# Fitting an antibody Fv to an archaeal thioesterase

The antibody covered the thioesterase's N-terminal tail, the neighboring strands and loops, and its C-terminal tip, a surface mixing hydrophobic and charged side chains.

Target sequence: MLWMTSLDDFNFKVEIPIAWGDMDAFNHVNNTRFFRYFETARIRYFEKVGFIETMEKHSIGPILANISAKFIKPLFYPDIVTVGTRVTSIEPTQFVMEYIIESHSKGIAAIGESKIVVYDYKSSEITTLPDTVRTRIREIDSI

Starting Fv: VH: QVQLQESGPGLVKPSETLSLTCTVSGFSIENAYNHWVRQAPGKGLEWLGVILNDVVLSYNTPFTSRLTISVDTSKNQFSLKLSSVTAADTAVYYCARYHKKDGDHWGQGTLVTVSS VL: EIVLTQSPDFQSVTPKEKVTITCRASQSVNKFLHWYQQKPDQSPKLLIKHATTLQSGIPSRFSGSGSGTDFTLTINSLEAEDAATYYCQQISSSTATFGQGTKLEIK

Structure prediction before any mutation:
Amino acid sequence: MLWMTSLDDFNFKVEIPIAWGDMDAFNHVNNTRFFRYFETARIRYFEKVGFIETMEKHSIGPILANISAKFIKPLFYPDIVTVGTRVTSIEPTQFVMEYIIESHSKGIAAIGESKIVVYDYKSSEITTLPDTVRTRIREIDSI
Amino acid sequence: QVQLQESGPGLVKPSETLSLTCTVSGFSIENAYNHWVRQAPGKGLEWLGVILNDVVLSYNTPFTSRLTISVDTSKNQFSLKLSSVTAADTAVYYCARYHKKDGDHWGQGTLVTVSS
Amino acid sequence: EIVLTQSPDFQSVTPKEKVTITCRASQSVNKFLHWYQQKPDQSPKLLIKHATTLQSGIPSRFSGSGSGTDFTLTINSLEAEDAATYYCQQISSSTATFGQGTKLEIK
């Protein structure tokens, strides 16, 4: 949970230009698109820590168990957002990620949290996070 | 220079609602984490809740049914209402603000006594 | 739910000496632990954010260390103005909690 943090507290960030088509009939970015921005940051984080590689090579990958957001300000085209994401709690078979979306023009637009469960897709069982991925997570997020 | 000032009644009767306002000067309350914290006489700090812009991010669990935090952006103020108070709610109430550029700033605190 | 236990509750200390205050969490809070100073009759002040990050304007004699469940605030060469109550605070859960406080007095 992000109560005394800002984008500067995140070591992993991605920039996402808002697409004109992300806006809905109410003339702002639809809230469901915020979850896509979270997802873009999350997937790039997983690439960075080698979790996509373990999914491809060993069928050990993530299941998104839940995700939530607090929407602070509306977003509009044109704009660029920076999305920070990090792991804040890590357990043998699951971890918690946090997100912040900051508009270059409007400041903090949303914060979010998700729970990721580690899953072996060959055996259809919950499993432990590979040590190499765990180590990289600890290094990036200083945990 | 950022300054925070708590204001509101210093005496509240049991079962009534405690209401306080924090006026922030020198800086906007927007894009900052605005908190309420209290301290019973002779005791430690107790966090009550936090609001970012007009969105409450969290209330401390014992207070979720009684506590409301809100903002008035036009006045650069954020406020606390605590309903159904008892003597256990007697405390010094602090407002506090955190922003990445300016760090933390606290009001001087205001004592609210709950007594018949 | 997460309980922070500080040690000691009280310490009488001599100027220029090194002071160590500990904070132990009932479950891991990773690095999401803050330290505050509250001088007598004053508002609290943030000293250290995220276990180790010294805040702007705080003297370099203050430092923080630890992660997980065990955290330490260190004052390397105590000054008279450091007489205060010190609190740790965690924010890794859906709530924020403070430790019970450690009061430092000057001998």

All structures and binding effects here came from computation, not experiment. HC and LC mark the antibody's heavy and light chains, and residues without either label belong to the target. Numbering is sequential along each chain. Each variant was compared with the parent, the best design up to that point.

## HC Y33F, V55E, D104L and LC F32K

HC Tyr33 in CDR-H1 lay along the tail from Leu2 to Thr5, hydrogen-bonding to the Thr5 backbone. HC Val55 touched Lys70 and Ile72, LC Phe32 touched Arg86 and Thr88, and HC Asp104 had no steady partner.

The variant ranked far lower and could not be placed reliably. Putting charges at two hydrophobic contacts may have been costly, but no edit was isolated.

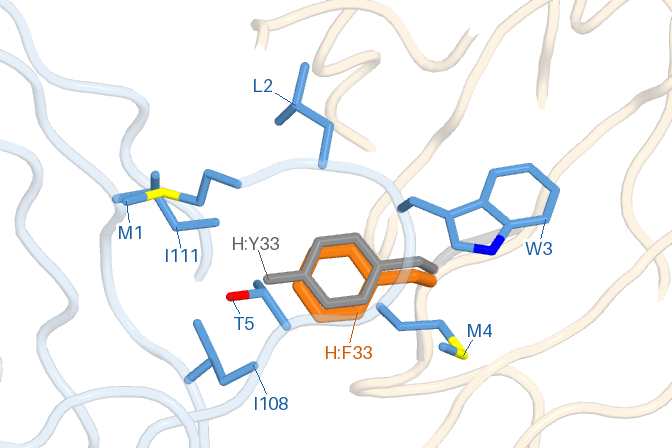
HC Y33F beside target Leu2 to Thr5, with the old side chain gray, the new one orange and the target's residues blue. The close-ups each come from a single predicted structure, whose polar contacts are dashed; the text goes by what most predictions agree on, which may be fewer bonds.

## HC Y33T and L57Y

These edits shortened HC Tyr33 and enlarged HC Leu57, which rested against Trp3 and Lys70 from CDR-H2. The pair underperformed badly in silico. No dependable structure emerged, so lost tail packing and crowding near Trp3 remained only possibilities.

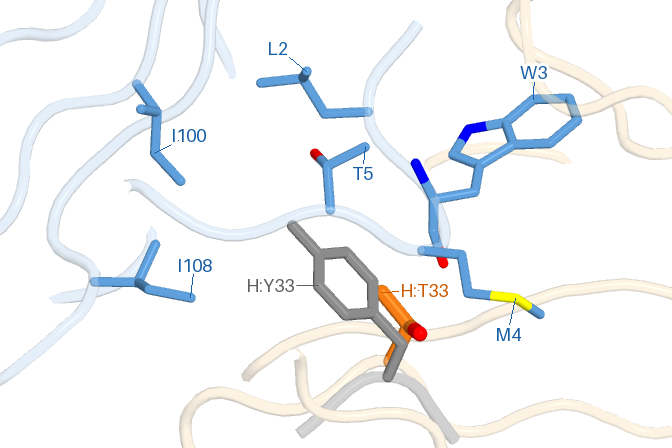
HC Y33T, overlaid on the parent's pose, near target Trp3, Met4 and Thr5.

## HC Y33F, Y98N and LC K49N, S93G

Besides HC Tyr33, this variant altered HC Tyr98, which touched Met4, and LC Ser93, which grazed Met1 and Trp3. Framework LC Lys49 held Met4 through packing and a backbone hydrogen bond, and formed a salt bridge with Asp9.

It came out far behind in the prediction. HC Phe33 met Trp3 and Ile108, HC Asn98 still touched Met4, and the LC Gly93 backbone bonded to Glu98. However, LC Asn49 had no steady partner, and contacts with Lys70, Thr88 and Asp141 disappeared elsewhere. Losing the lysine's hold on the tail plausibly contributed.

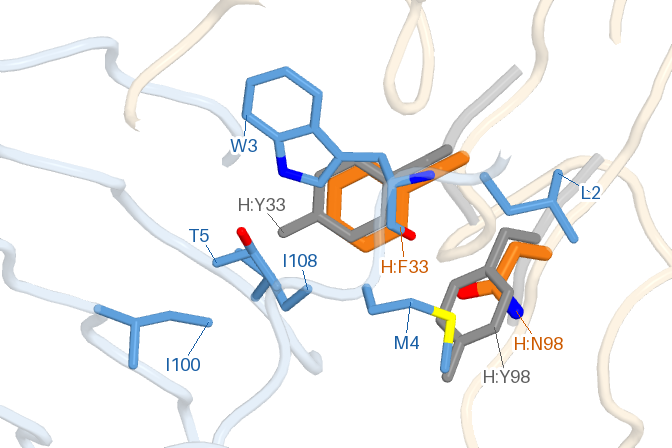
HC Y33F and Y98N with target Trp3, Met4 and Ile108.

## LC N30V and H34Y

In CDR-L1, LC Asn30 hydrogen-bonded to the Thr88 backbone and LC His34 leaned on Met4. The variant ranked about level with the parent, which stayed. LC Val30 packed against Ile143 and LC Tyr34 kept Met4, suggesting an even exchange of polar for hydrophobic contact.

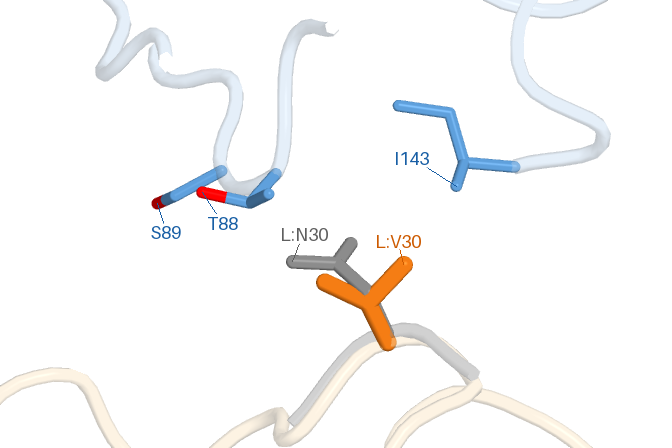
LC N30V near target Thr88, Ser89 and Ile143.

## HC L52W and K100R

HC Leu52 in CDR-H2 sat against Ile72 and Ile108, while HC Lys100 in CDR-H3 touched Ser6 and paired with Glu102. Together the edits were expected to hurt greatly, and the complex was too uncertain to interpret. Arginine preserved the charge but changed its geometry, and tryptophan may have fitted the isoleucine patch poorly.

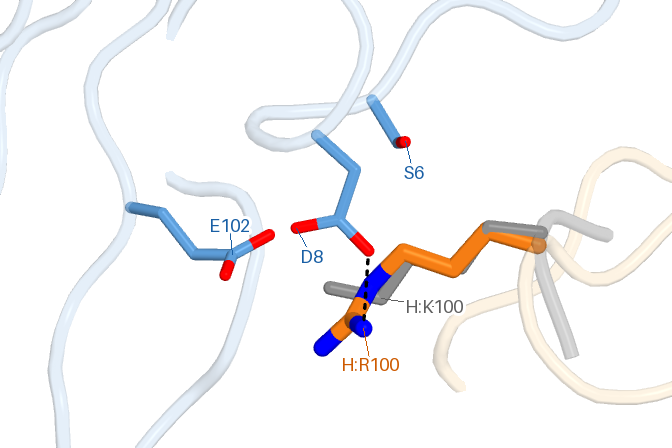
HC K100R near target Ser6, Asp8 and Glu102.

## HC L52H and L57E

Polar residues replaced both leucines, which together covered Ile72, Ile108, Trp3 and Lys70. This variant ranked far lower, without a trustworthy binding pose. Although glutamate could in principle pair with Lys70, the surface probably needed aliphatic packing from at least one leucine.

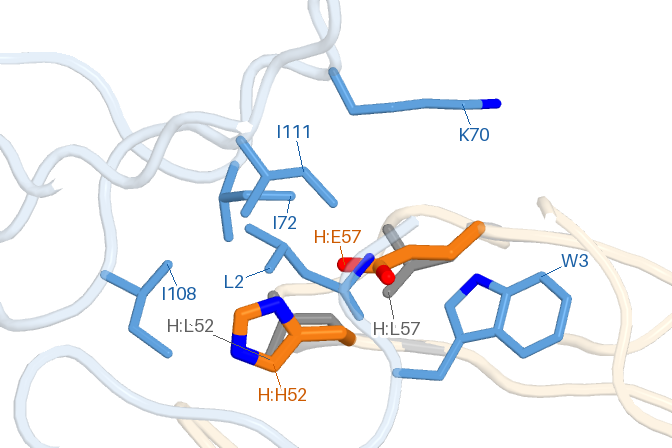
HC L57E and L52H, overlaid on the parent's pose, with target Trp3, Lys70, Ile72 and Ile108.

## HC N31I and Y33R

HC Asn31 only brushed Lys73 and the loop from Lys106 to Ile108, while HC Tyr33 lined the tail. The prediction put this pair far behind and left its position unresolved. A charged arginine may have suited the largely hydrophobic tail poorly.

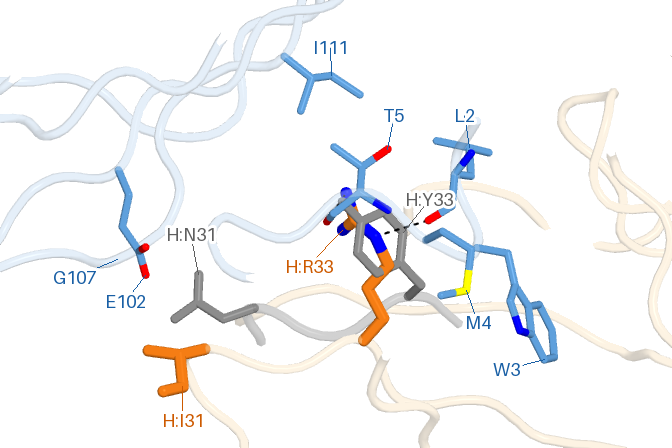
HC Y33R and N31I near target Trp3, Met4, Glu102 and Gly107.

## HC D54L, Y98F and LC K31I, F32Y

HC Asp54 grazed Ile72 and HC Tyr98 touched Met4. LC Lys31 bonded to the Asp141 backbone, and LC Phe32 lay on Arg86 and Thr88.

The variant performed much like the parent in silico and was not kept. HC Phe98 retained Met4 and LC Tyr32 retained Thr88, while HC Leu54 had no lasting contact and LC Ile31 skimmed Ser142 and Ile143. Conserving both rings may have preserved the useful packing.

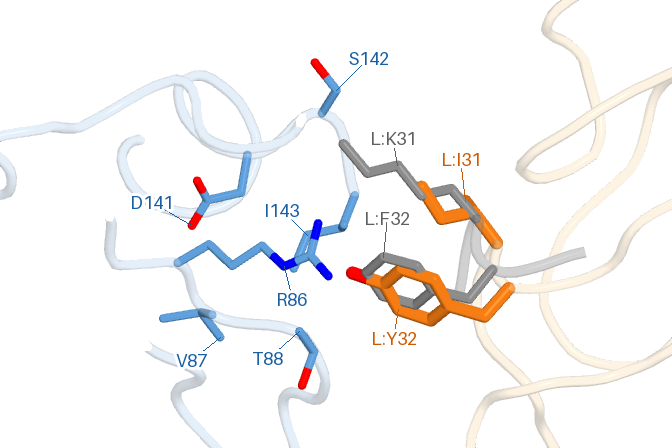
LC F32Y and K31I with target Arg86, Thr88 and Asp141 to Ile143.

## HC Y33R and V56A

Arginine again replaced the tail-facing HC Tyr33, now with an edit at HC Val56, whose backbone bonded to Lys70. The variant underperformed severely and gave no reliable arrangement. Since alanine can make the same backbone bond, arginine was the likelier cause.

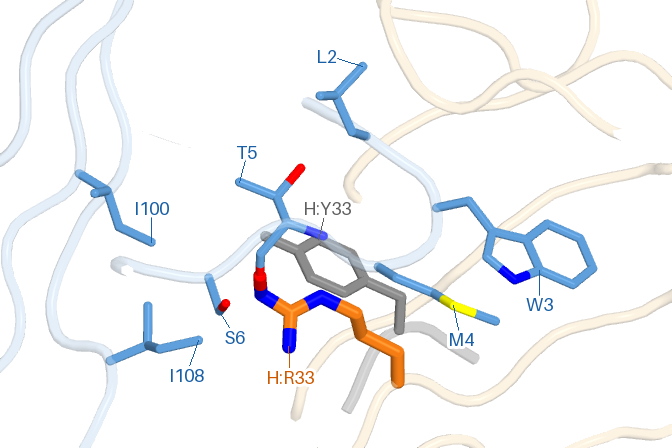
HC Y33R beside target Leu2 to Ser6.

## HC V56Q and LC N30L

Both original residues made hydrogen bonds, HC Val56 to Lys70 and LC Asn30 to Thr88. The edits were expected to make little difference, and the parent remained. HC Gln56 kept its bond, as suited a main-chain interaction. LC Leu30 nestled against Thr88, Ser89 and Ile143, perhaps offsetting its lost bond.

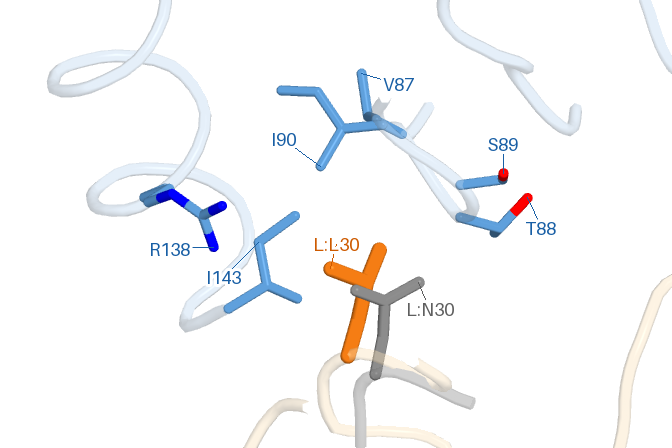
LC N30L with target Thr88, Ser89 and Ile143.

## HC N31D and D54N

HC Asn31 sat loosely beside Lys73 and Lys106, and HC Asp54 scarcely reached Ile72. This variant ranked higher and became the parent.

HC Asp31 formed a salt bridge with Lys73, which already paired with HC Glu30, while HC Asn54 remained peripheral. Adding an acid at this basic patch was the likeliest benefit, although it was not tested alone. Elsewhere, LC Lys31 drew near the like-charged Arg86.

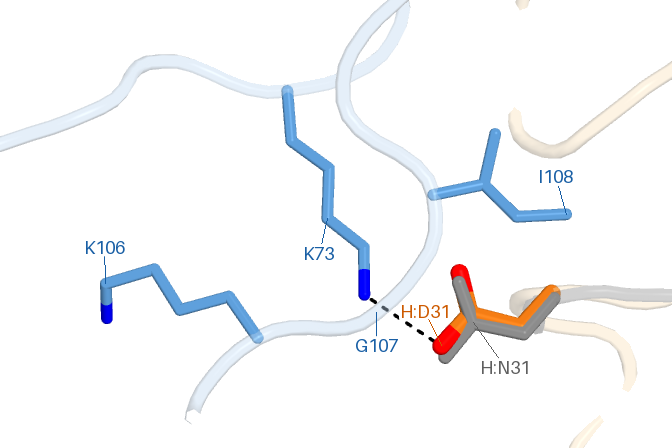
HC N31D near target Lys73 and Lys106 to Ile108.

## HC I29D and LC F32Y, I91T, S92R

HC Ile29 had no steady target contact, and LC Phe32 touched Leu2, Arg86 and Thr88. In CDR-L3, LC Ile91 covered Leu2 to Met4, while LC Ser92 grazed the tail. The combination came out ahead in the prediction and was carried forward.

LC Thr91 kept Trp3 and made a backbone-to-backbone bond with Met1, LC Arg92 hydrogen-bonded to Ser89, and LC Tyr32 lay on Arg86 and Thr88. HC Asp29 stayed unengaged, but HC Asp31 gained packing and a backbone bond with Ile108. The added bonds and relief of the like-charge approach to Arg86 may have outweighed tail packing lost by HC Tyr33 and HC Leu57.

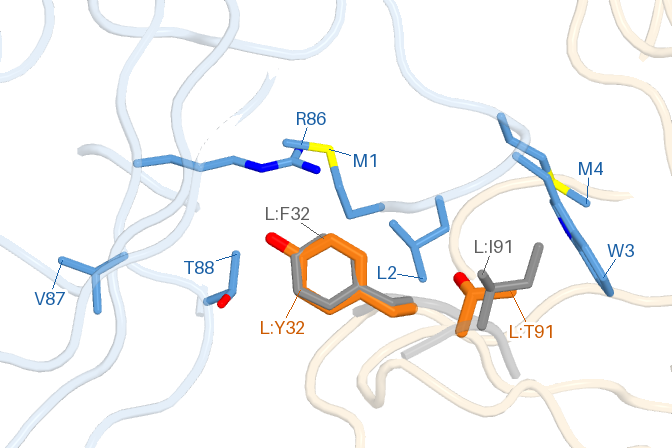
LC F32Y and I91T with target Met1 to Met4, Arg86 and Thr88.

## HC D104L and LC S94R

HC Asp104 in CDR-H3 lacked a steady partner, and LC Ser94 in CDR-L3 just reached Leu2. The variant outperformed the parent in silico and replaced it.

HC Leu104 packed against Trp3 and Met4, and LC Arg94 formed a salt bridge with Glu113. The tail appeared to resettle: HC Val37 gained Trp3, HC Val50 gained Leu2 and HC Tyr98 gained Thr5, while HC Tyr33 released Trp3 and Thr5. Hydrophobic burial and charge pairing could both have helped. HC D104L had also appeared in the first variant, illustrating how a poor combination says little about each member.

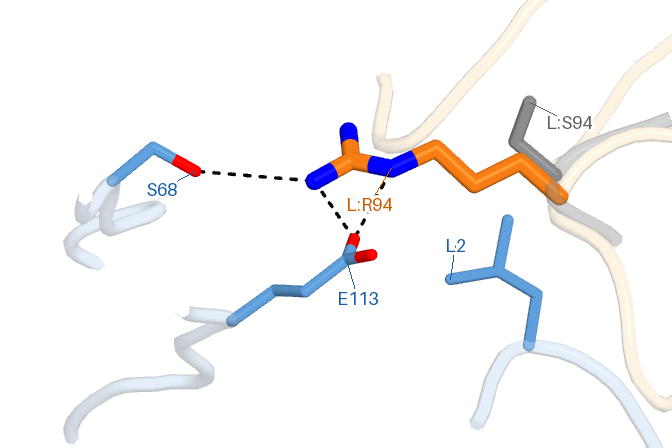
LC S94R near target Leu2, Ser68 and Glu113.

## HC E30Q and L104R

HC Glu30 paired with Lys73, and HC Leu104 covered Trp3 and Met4. Replacing them was expected to hurt substantially. HC Gln30 lost the salt bridge, and although HC Arg104 still touched both tail residues, HC Val37 lost Trp3. The missing ion pair, a charge in hydrophobic surroundings, or both could explain the drop.

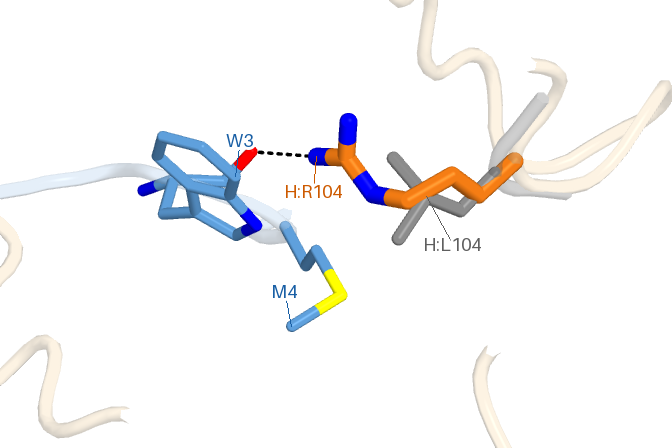
HC L104R against target Trp3 and Met4.

## HC Y33F and LC Y32F

By now HC Tyr33 touched Ile111, and LC Tyr32 touched Thr88. Removing both hydroxyls left the ranking essentially unchanged, and the parent stayed. HC Phe33 met Ile108 and LC Phe32 met Arg86 and Thr88, suggesting that the rings sufficed in this setting.

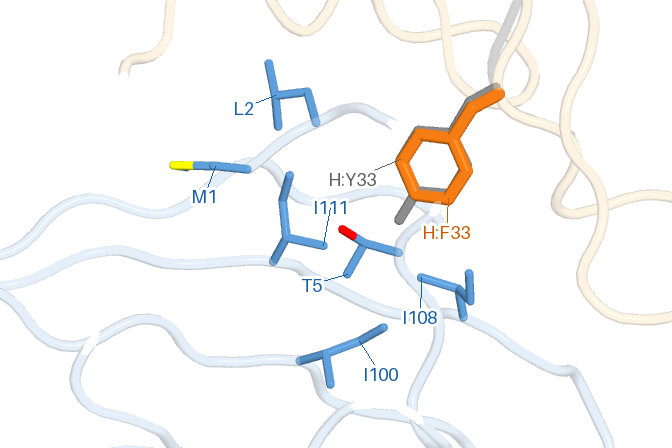
HC Y33F near target Leu2, Ile108 and Ile111.

## The resulting design and the target's preferences

The best design carried HC I29D, N31D, D54N and D104L with LC F32Y, I91T, S92R and S94R. It ranked far higher than the start, with a confidently predicted interface.

Final Fv: VH: QVQLQESGPGLVKPSETLSLTCTVSGFSDEDAYNHWVRQAPGKGLEWLGVILNNVVLSYNTPFTSRLTISVDTSKNQFSLKLSSVTAADTAVYYCARYHKKDGLHWGQGTLVTVSS VL: EIVLTQSPDFQSVTPKEKVTITCRASQSVNKYLHWYQQKPDQSPKLLIKHATTLQSGIPSRFSGSGSGTDFTLTINSLEAEDAATYYCQQTRSRTATFGQGTKLEIK

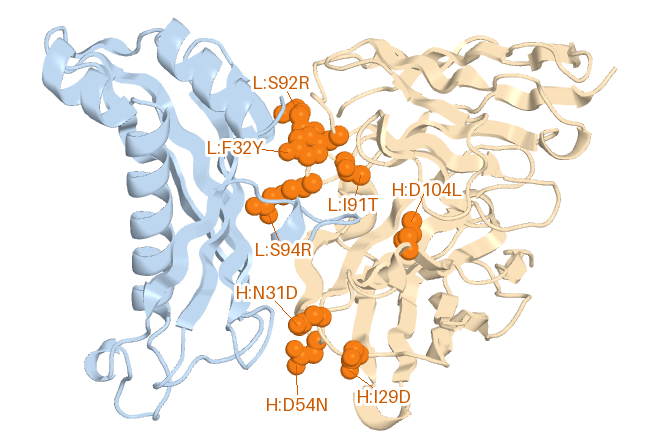
The final complex, with the target pale blue, the binder pale orange and side chains that differ from the start as orange spheres.

The predictions favored a largely hydrophobic cradle for the tail. HC Val37, HC Trp47, HC Leu104 and HC Trp106 helped enclose Trp3, while Met4 met HC Leu104, an aromatic ring at HC 98 and LC Lys49. Aliphatic HC Leu52, HC Val55 and HC Leu57 covered the patch around Lys70, Ile72 and Ile108.

Around that core, the predictions favored complementary polar partners: acids at HC 30 and HC 31 for Lys73, HC Lys100 for Glu102, LC Lys49 for Asp9, LC Arg94 for Glu113 and LC Arg92 for Ser89. LC 30, HC 54 and HC 56 tolerated varied side chains, and in the final setting either tyrosine or phenylalanine served at HC 33 and LC 32.

The changes to avoid, all inferred from combined edits, were losing those rings, making the CDR-H2 packing residues bulky or polar, removing salt bridges, and placing charge against Trp3 and Met4.